# Nanobody design against a bacterial integron gene cassette protein

The starting design is a 119-residue nanobody that sets all three CDR loops against a lysine- and arginine-rich face of its target, a bacterial integron gene cassette protein.

Target sequence: MPTYLYTKYFEEQVLKKRPYLKKEWCVEVVENPIKSEPQEHNRYRFWGRIPELDNRILRVVTLDDKVTIHNAFLDRRFKL

Starting nanobody: EVQLVESGGGLVQPGGSLTLSCAASGFTFSDYVMAWYRQAPGKKRELVAGIDFGGLTNYMDSVKGRFTISRDNAKNSVYLQMNSLRAEDTAVYYCATDEVDSGGPTDVWGQGTLVTVSS

The two are predicted to dock like this:
Amino acid sequence: MPTYLYTKYFEEQVLKKRPYLKKEWCVEVVENPIKSEPQEHNRYRFWGRIPELDNRILRVVTLDDKVTIHNAFLDRRFKL
Amino acid sequence: EVQLVESGGGLVQPGGSLTLSCAASGFTFSDYVMAWYRQAPGKKRELVAGIDFGGLTNYMDSVKGRFTISRDNAKNSVYLQMNSLRAEDTAVYYCATDEVDSGGPTDVWGQGTLVTVSS
Repeated sequence: MPTYLYTKYFEEQVLKKRPYLKKEWCVEVVENPIKSEPQEHNRYRFWGRIPELDNRILRVVTLDDKVTIHNAFLDRRFKL
Repeated sequence: EVQLVESGGGLVQPGGSLTLSCAASGFTFSDYVMAWYRQAPGKKRELVAGIDFGGLTNYMDSVKGRFTISRDNAKNSVYLQMNSLRAEDTAVYYCATDEVDSGGPTDVWGQGTLVTVSS
């Protein structure tokens, strides 16, 4: 199991503006995504359901290493 | 379309109080995280307080104990109660929420409401 890291932006901005987030949920989504793909700026994005939030879809964004979490938010527009 | 309209700003003396209001439309308000930001002249916009759909709140350290964020889902409104105001609280205050598109979250802002704390 890799060691997960968090960018300064994630810890100082993302977690503060989105009180519902838990780091544990972000890790779970990266490890067991229902969908994942690369995105711009050498990043990767992952989608997963969060049971504690009524199975809403969380999008988690990592750096290119897939273990440094940069952003996370509920994705109301996600469709498979 | 998403719209946020702030109101309640004005001129107050140090130690005074104001309540800011933000009326939201164009989306299912109860599903969104809401926040207040502020921008003083010559400074960067900074997060003041946030509130999620379950009522959890966060505050910047300098306003804890003085400011209270709240929401009323029936009125599609978010509020900022500001007490014990100080000169350094002078700023334009913005209501905000995240809107998500295929590229990720995009902050949506209101026009802002000016709060001036001066004797």

CDR2 covers target P19 and Y20, CDR1 touches Y20 and R76, and CDR3 forms salt bridges with R18 and R77. Framework residue L47 rests against target K16 and K17. Numbering runs sequentially along each chain, without an antibody scheme.

All structures and binding outcomes here are computed predictions, not measurements. Each candidate is built from and compared with the reference, the best design so far.

## 1. N58M+E99W

In CDR2, N58 hydrogen-bonds to the target's K16 backbone and touches P19, while E99 in CDR3 pairs with target R77. Under N58M+E99W, predicted binding is worse. No reliable pose emerges, and the loss of either polar interaction could be responsible.

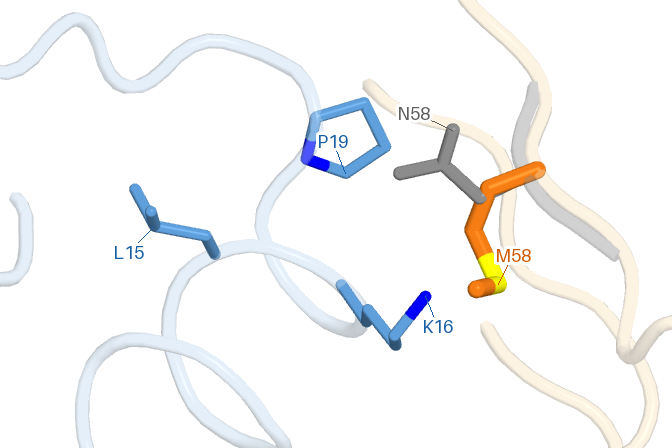
N58M beside target L15, K16 and P19, with the old side chain gray, the new one orange and target residues blue. Dashes in these pictures mark polar contacts in a single prediction; the description keeps to bonds found in a majority of the models.

## 2. S102Y+P105A

In CDR3, the S102 backbone hydrogen-bonds to target R45 and R59, and P105 lies against F73. The computed read on S102Y+P105A is probably no real difference, so neither substitution is kept. Y102 retains the backbone bonds, adds a hydrogen bond to target E37 and leans on R45 and W47, while A105 still meets F73. The extra contacts bring no evident benefit.

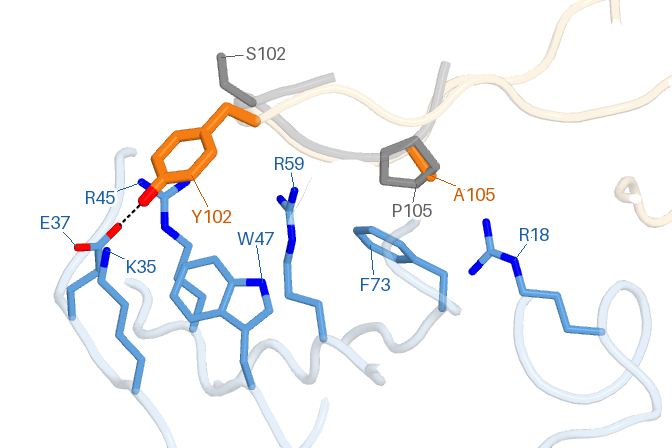
S102Y+P105A with target E37, R45, W47, R59 and F73.

## 3. D31W+P105F

D31 in CDR1 hydrogen-bonds through its backbone to target R76, and P105 contacts target F73. The predicted status of D31W+P105F is diminished affinity versus the reference. The candidate cannot be placed with confidence. Either aromatic group may be too bulky, or losing an acid near arginine may matter.

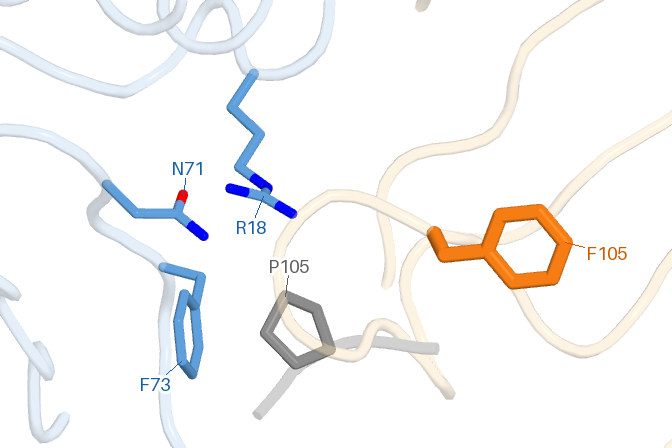
P105F near target R18, N71 and F73.

## 4. Y32Q

Y32 in CDR1 lies against target R76. With Y32Q, binding is expected to stay level with the reference, and tyrosine stays. Glutamine only grazes R76, which suggests that the ring's contact contributes little.

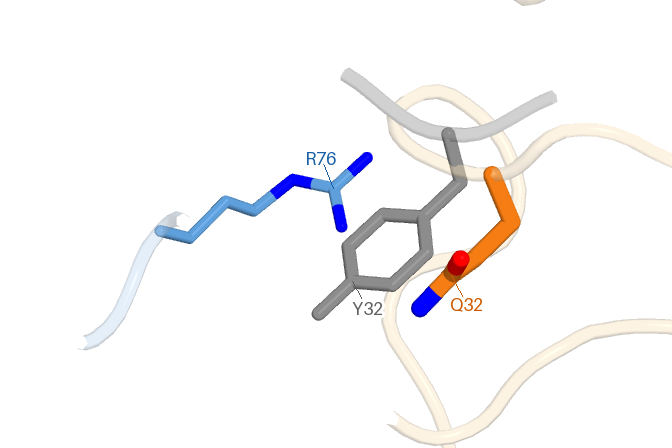
Y32Q next to target R76.

## 5. P105A

P105, the CDR3 proline against target F73, now changes alone. With P105A included, the nanobody is predicted to outbind the reference, and this candidate replaces it.

A105 only brushes target N71 and F73. Binder V100 loses its F73 contact, while L47 gains one with target Q13. Removing proline's backbone constraint may let the nanobody settle differently, although no gain appears alongside S102Y in candidate 2.

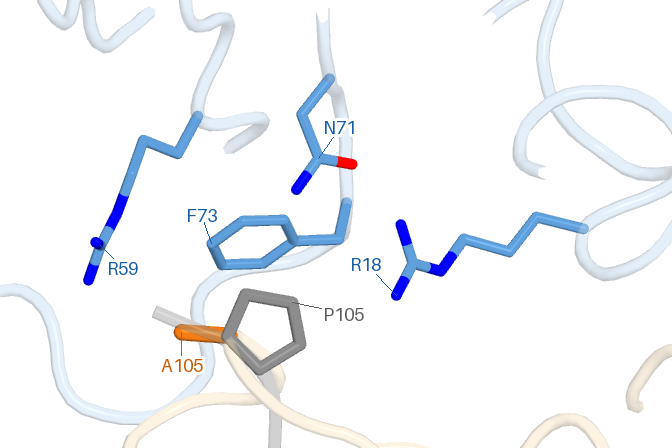
P105A with target R18, R59, N71 and F73.

## 6. D107W

D107 in CDR3 forms salt bridges with target K17 and R18. Under D107W, modelled binding is far worse, with no dependable pose. Tryptophan probably costs the charge pairing while forcing a large ring against two basic side chains.

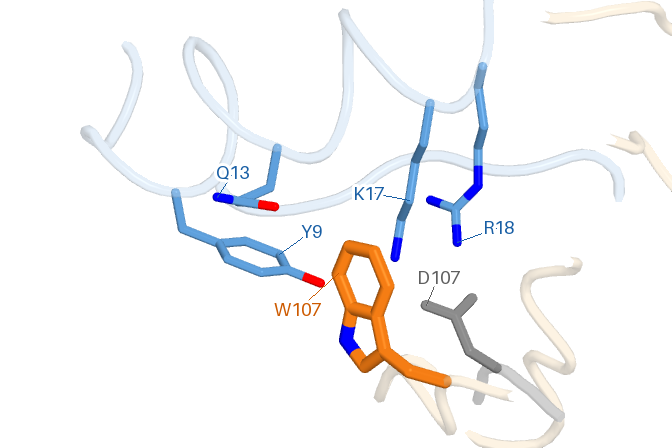
D107W among target Y9, Q13, K17 and R18.

## 7. S102Y+G103Y

In the reference's CDR3, S102 lightly touches target R59 and R77, and G103 skims the stretch from F73 to R77. The prediction for S102Y+G103Y is probably no real change in affinity, and the reference stands.

Y102 packs against and hydrogen-bonds to target R45, with backbone bonds to R45 and R59, while Y103 makes only glancing contacts. Binder V100 and D101 gain contacts, but D31 loses its bond to target R76 and L47 leaves Q13. These shifts may cancel out.

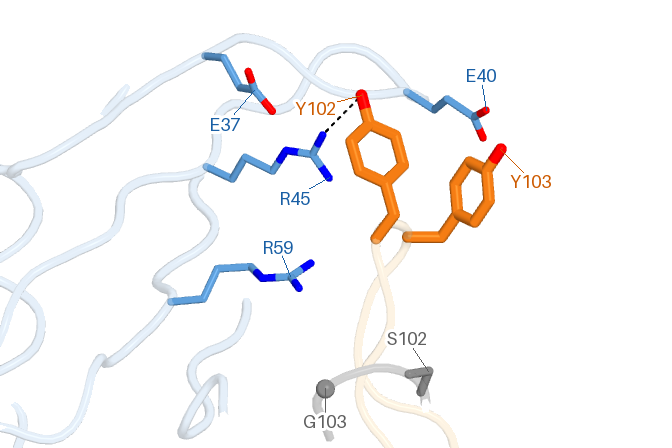
S102Y+G103Y with target E37, E40, R45 and R59.

## 8. D52I+F53Y

In CDR2, D52 rests on target P19 and Y20 and hydrogen-bonds to the Y20 backbone. F53 nestles among target Y20, R56 and L74. For D52I+F53Y, computed affinity is greatly diminished, and the binding mode is uncertain. Isoleucine cannot supply aspartate's hydrogen bond, and the tyrosine hydroxyl may fit poorly, but their effects are not separated.

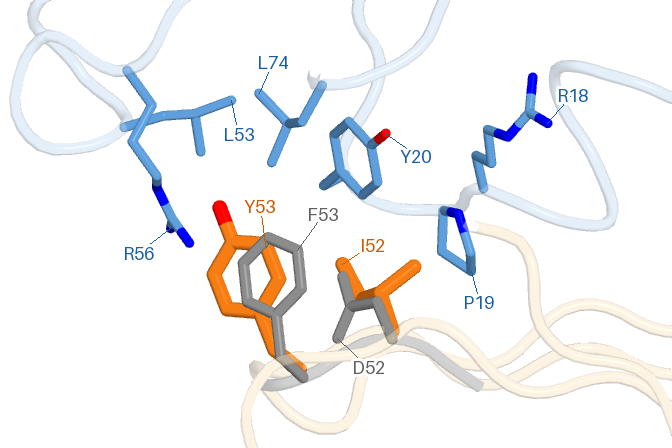
D52I+F53Y with target P19, Y20, L53, R56 and L74.

## 9. Y32N+I51Y

Y32 in CDR1 contacts target R76, and I51 in CDR2 scarcely reaches target P19. Once Y32N+I51Y is introduced, binding is expected to fall sharply. No convincing pose results. Since position 32 tolerates glutamine, distortion of CDR2 by the larger Y51 is plausible, though asparagine need not behave like glutamine.

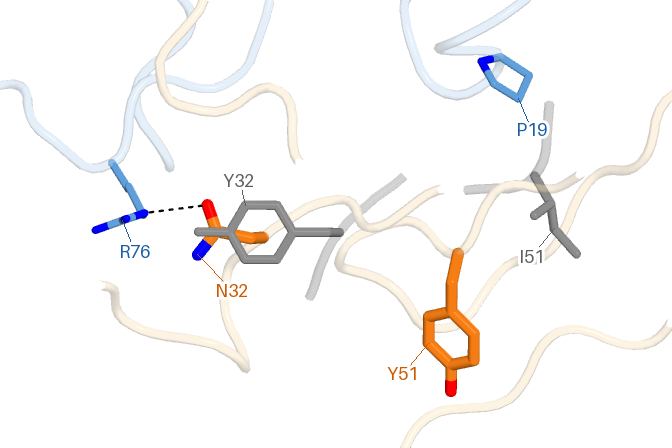
Y32N+I51Y with target P19 and R76.

## 10. F53Y+D101Q

F53 in CDR2 sits against target Y20, R56 and L74, and the backbone of D101 in CDR3 bonds to target R77. Carrying F53Y+D101Q, the nanobody is predicted to underperform the reference by a wide margin. Its placement is unresolved. A second large loss involving F53Y casts suspicion on the added hydroxyl, without clearing D101Q.

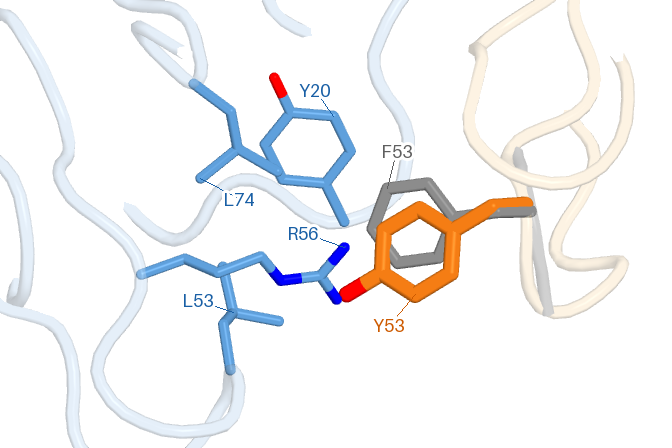
F53Y among target Y20, L53, R56 and L74.

## 11. S102E

S102 in CDR3 has only faint contact with target R59 and R77. Under S102E, predicted binding is essentially unaffected, so serine stays.

E102 forms a salt bridge with target R45 and backbone bonds to R45 and R59, but lies near the like-charged E37. Binder V100 and D101 gain contacts, while D52 loses its hold on target P19 and the Y20 backbone, and L47 loses Q13. The repulsion and lost contacts may offset the gains.

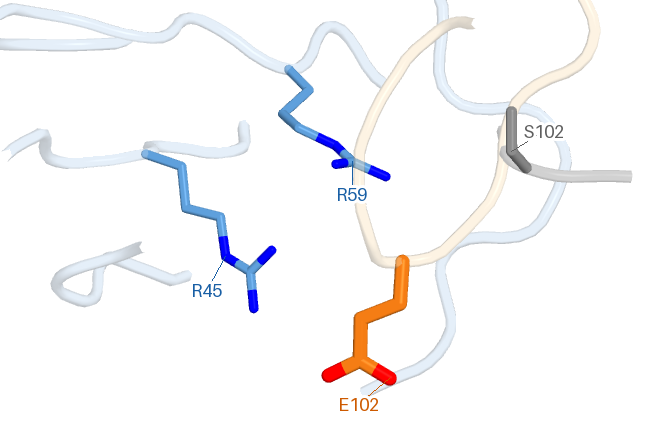
S102E beside target R45 and R59.

## 12. G54L

G54 in CDR2 has no persistent target contact. The modelled read on G54L is probably a loss in affinity. There is no trustworthy pose, and contacts do not explain the result. The loop may need glycine's small size or backbone freedom.

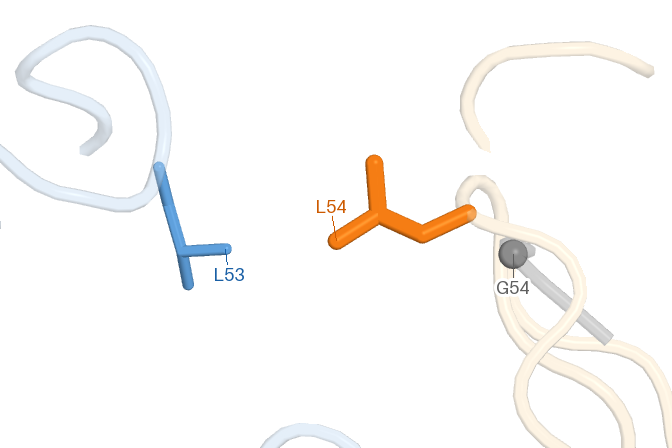
G54L near target L53.

## 13. L56N+N58G

In CDR2, L56 rests on target P19, while N58 hydrogen-bonds to the target's L15 and K16 backbone and contacts K16 and P19. The predicted status of L56N+N58G is improved affinity, and both substitutions enter the reference.

N56 keeps the P19 contact, and G58 hardly reaches K16 or P19. Framework D61, however, gains a salt bridge with target K16. Removing the side chain at 58 may make room for this pairing, outweighing the lost hydrogen bonds.

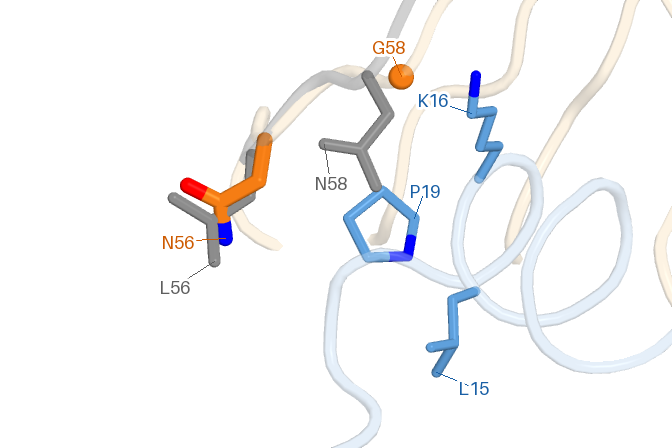
L56N+N58G with target L15, K16 and P19.

## 14. N56I+S102P

N56 in CDR2 lies on target P19, and S102 in CDR3 grazes target R59 and R77. With N56I+S102P, binding is expected to decrease steeply. I56 still meets P19 and P102 contacts target F73, but binder D52 loses its packing against P19. Proline may restrict CDR3 unfavorably, although I56 could also contribute.

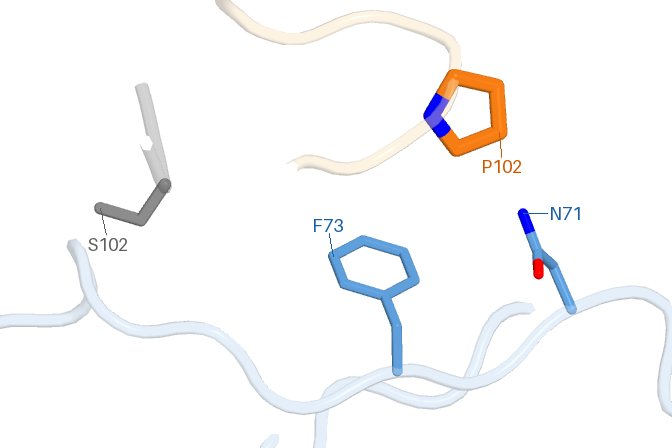
S102P near target N71 and F73.

## 15. D98N+S102T

In CDR3, D98 lies against target R18 and forms a salt bridge with it, while S102 brushes R59 and R77. With D98N+S102T included, the nanobody is predicted to bind far more weakly than the reference, and it has no clear pose. Position 102 tolerates glutamate and tyrosine in other candidates, so the lost charge at 98 is the likelier cause, though threonine is not tested alone.

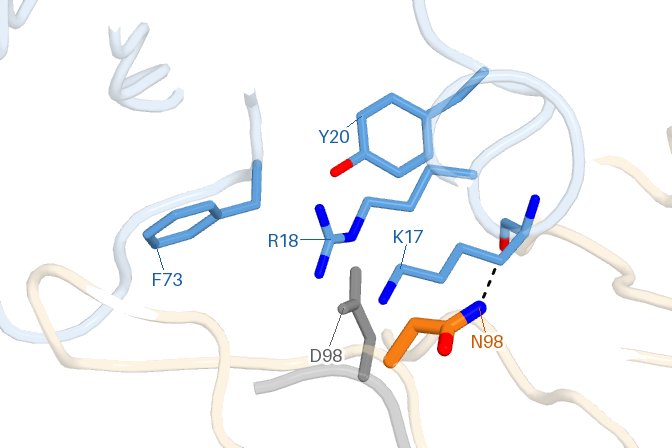
D98N with target K17, R18, Y20 and F73.

## 16. V33T+A35Q

In CDR1, V33 contacts target R18 and Y20, whereas A35 makes no lasting contact. Under V33T+A35Q, predicted binding is far better, and this candidate becomes the reference.

Q35 reaches target K17, packing against it and hydrogen-bonding to its backbone, while T33 only skims K17 through Y20. Binder F53 gains contact with target L53, and binder D107 loses its K17 salt bridge. Glutamine's length and amide plausibly supply a new anchor, but the gain belongs to the pair.

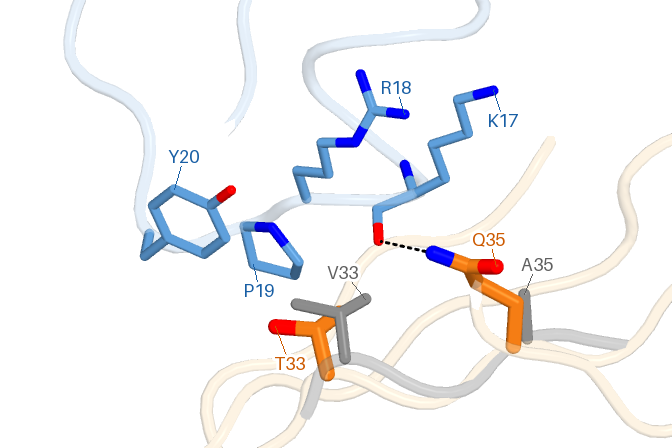
V33T+A35Q with target K17, R18, P19 and Y20.

## 17. N56I+G58N

In CDR2, N56 now only grazes target P19, and G58 lightly touches K16 and P19. The computed read on N56I+G58N is probably a large loss in affinity. No reliable pose is available. Branching at 56 or renewed bulk at 58 could disturb the fit around P19.

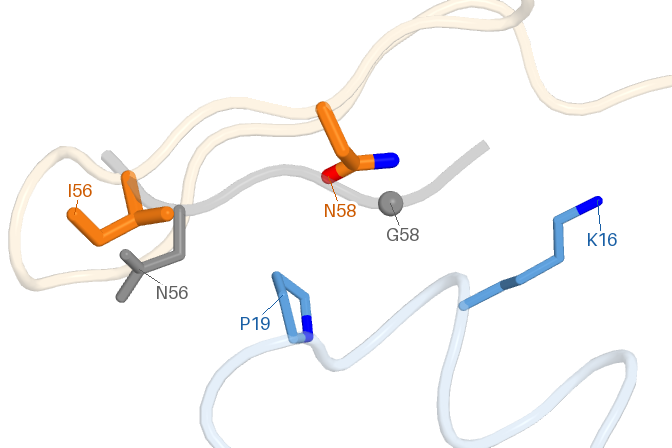
N56I+G58N beside target K16 and P19.

## 18. G58N

G58, in slight contact with target K16 and P19, now reverts alone to the starting asparagine. For G58N, predicted affinity is greatly diminished versus the reference, so glycine stays.

N58 regains its hydrogen bonds to the target's L15 and K16 backbone and its contacts with K16 and P19, while binder L47 loses target Q13. This isolates a preference for glycine in the current background, perhaps because it lets the neighboring framework sit better against the target helix. G58N could also suffice to explain candidate 17.

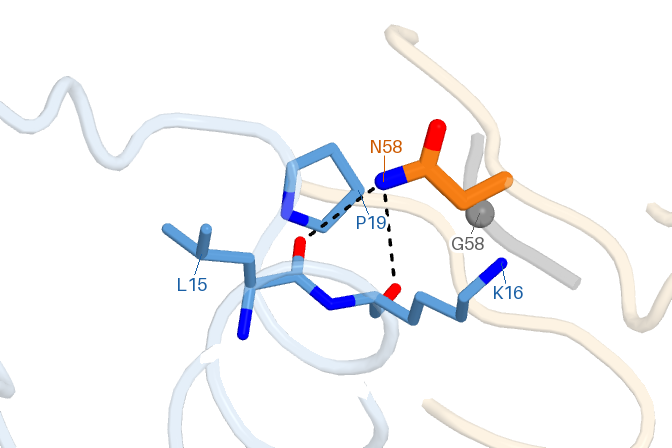
G58N with target L15, K16 and P19.

## The final design

Candidate 16 is the best overall, with predicted binding far better than the start and a confidently modelled interface. It carries V33T+A35Q+L56N+N58G+P105A.

Final nanobody: EVQLVESGGGLVQPGGSLTLSCAASGFTFSDYTMQWYRQAPGKKRELVAGIDFGGNTGYMDSVKGRFTISRDNAKNSVYLQMNSLRAEDTAVYYCATDEVDSGGATDVWGQGTLVTVSS

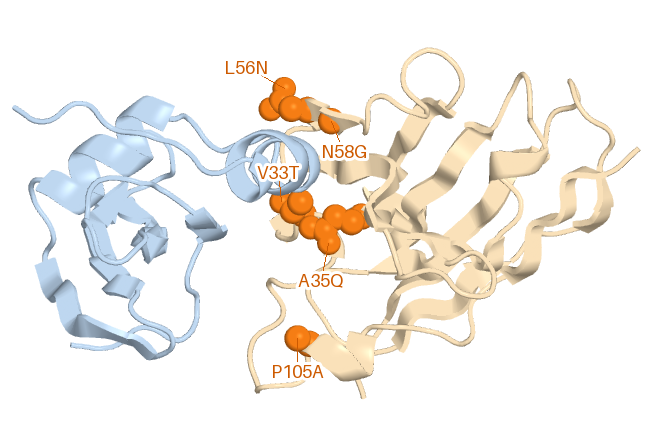
The final complex, with the target pale blue, the binder pale orange and side chains that differ from the start as orange spheres.

## What this target wants from a binder

The predictions favor acidic side chains facing the target's basic ones. In the final design, binder D61 pairs with K16, D98 with R18 and E99 with R76. Aspartate is also much preferred to tryptophan at binder position 107.

They also favor a close fit along the target from Q13 to Y20. Polar side chains at binder Q35 and D52 bond to the target backbone, while hydrophobic L47 and M60 lie against the helix. Binder F53 supplies an aromatic ring among target Y20, L53, R56 and L74. Glycine at 58 and alanine at 105 are each supported by a single substitution, whereas T33 and Q35 are supported only together, and N56 only alongside G58.

The models argue against large side chains at binder positions 54 and 107 and against restoring N58. Tyrosine at 51 or 53, proline at 102 and removal of the acid at 52, 98 or 99 also look risky, though that evidence comes from paired substitutions. Extra contacts from position 102 toward target R45 bring no predicted gain, so a new contact is best judged by what happens across the whole interface.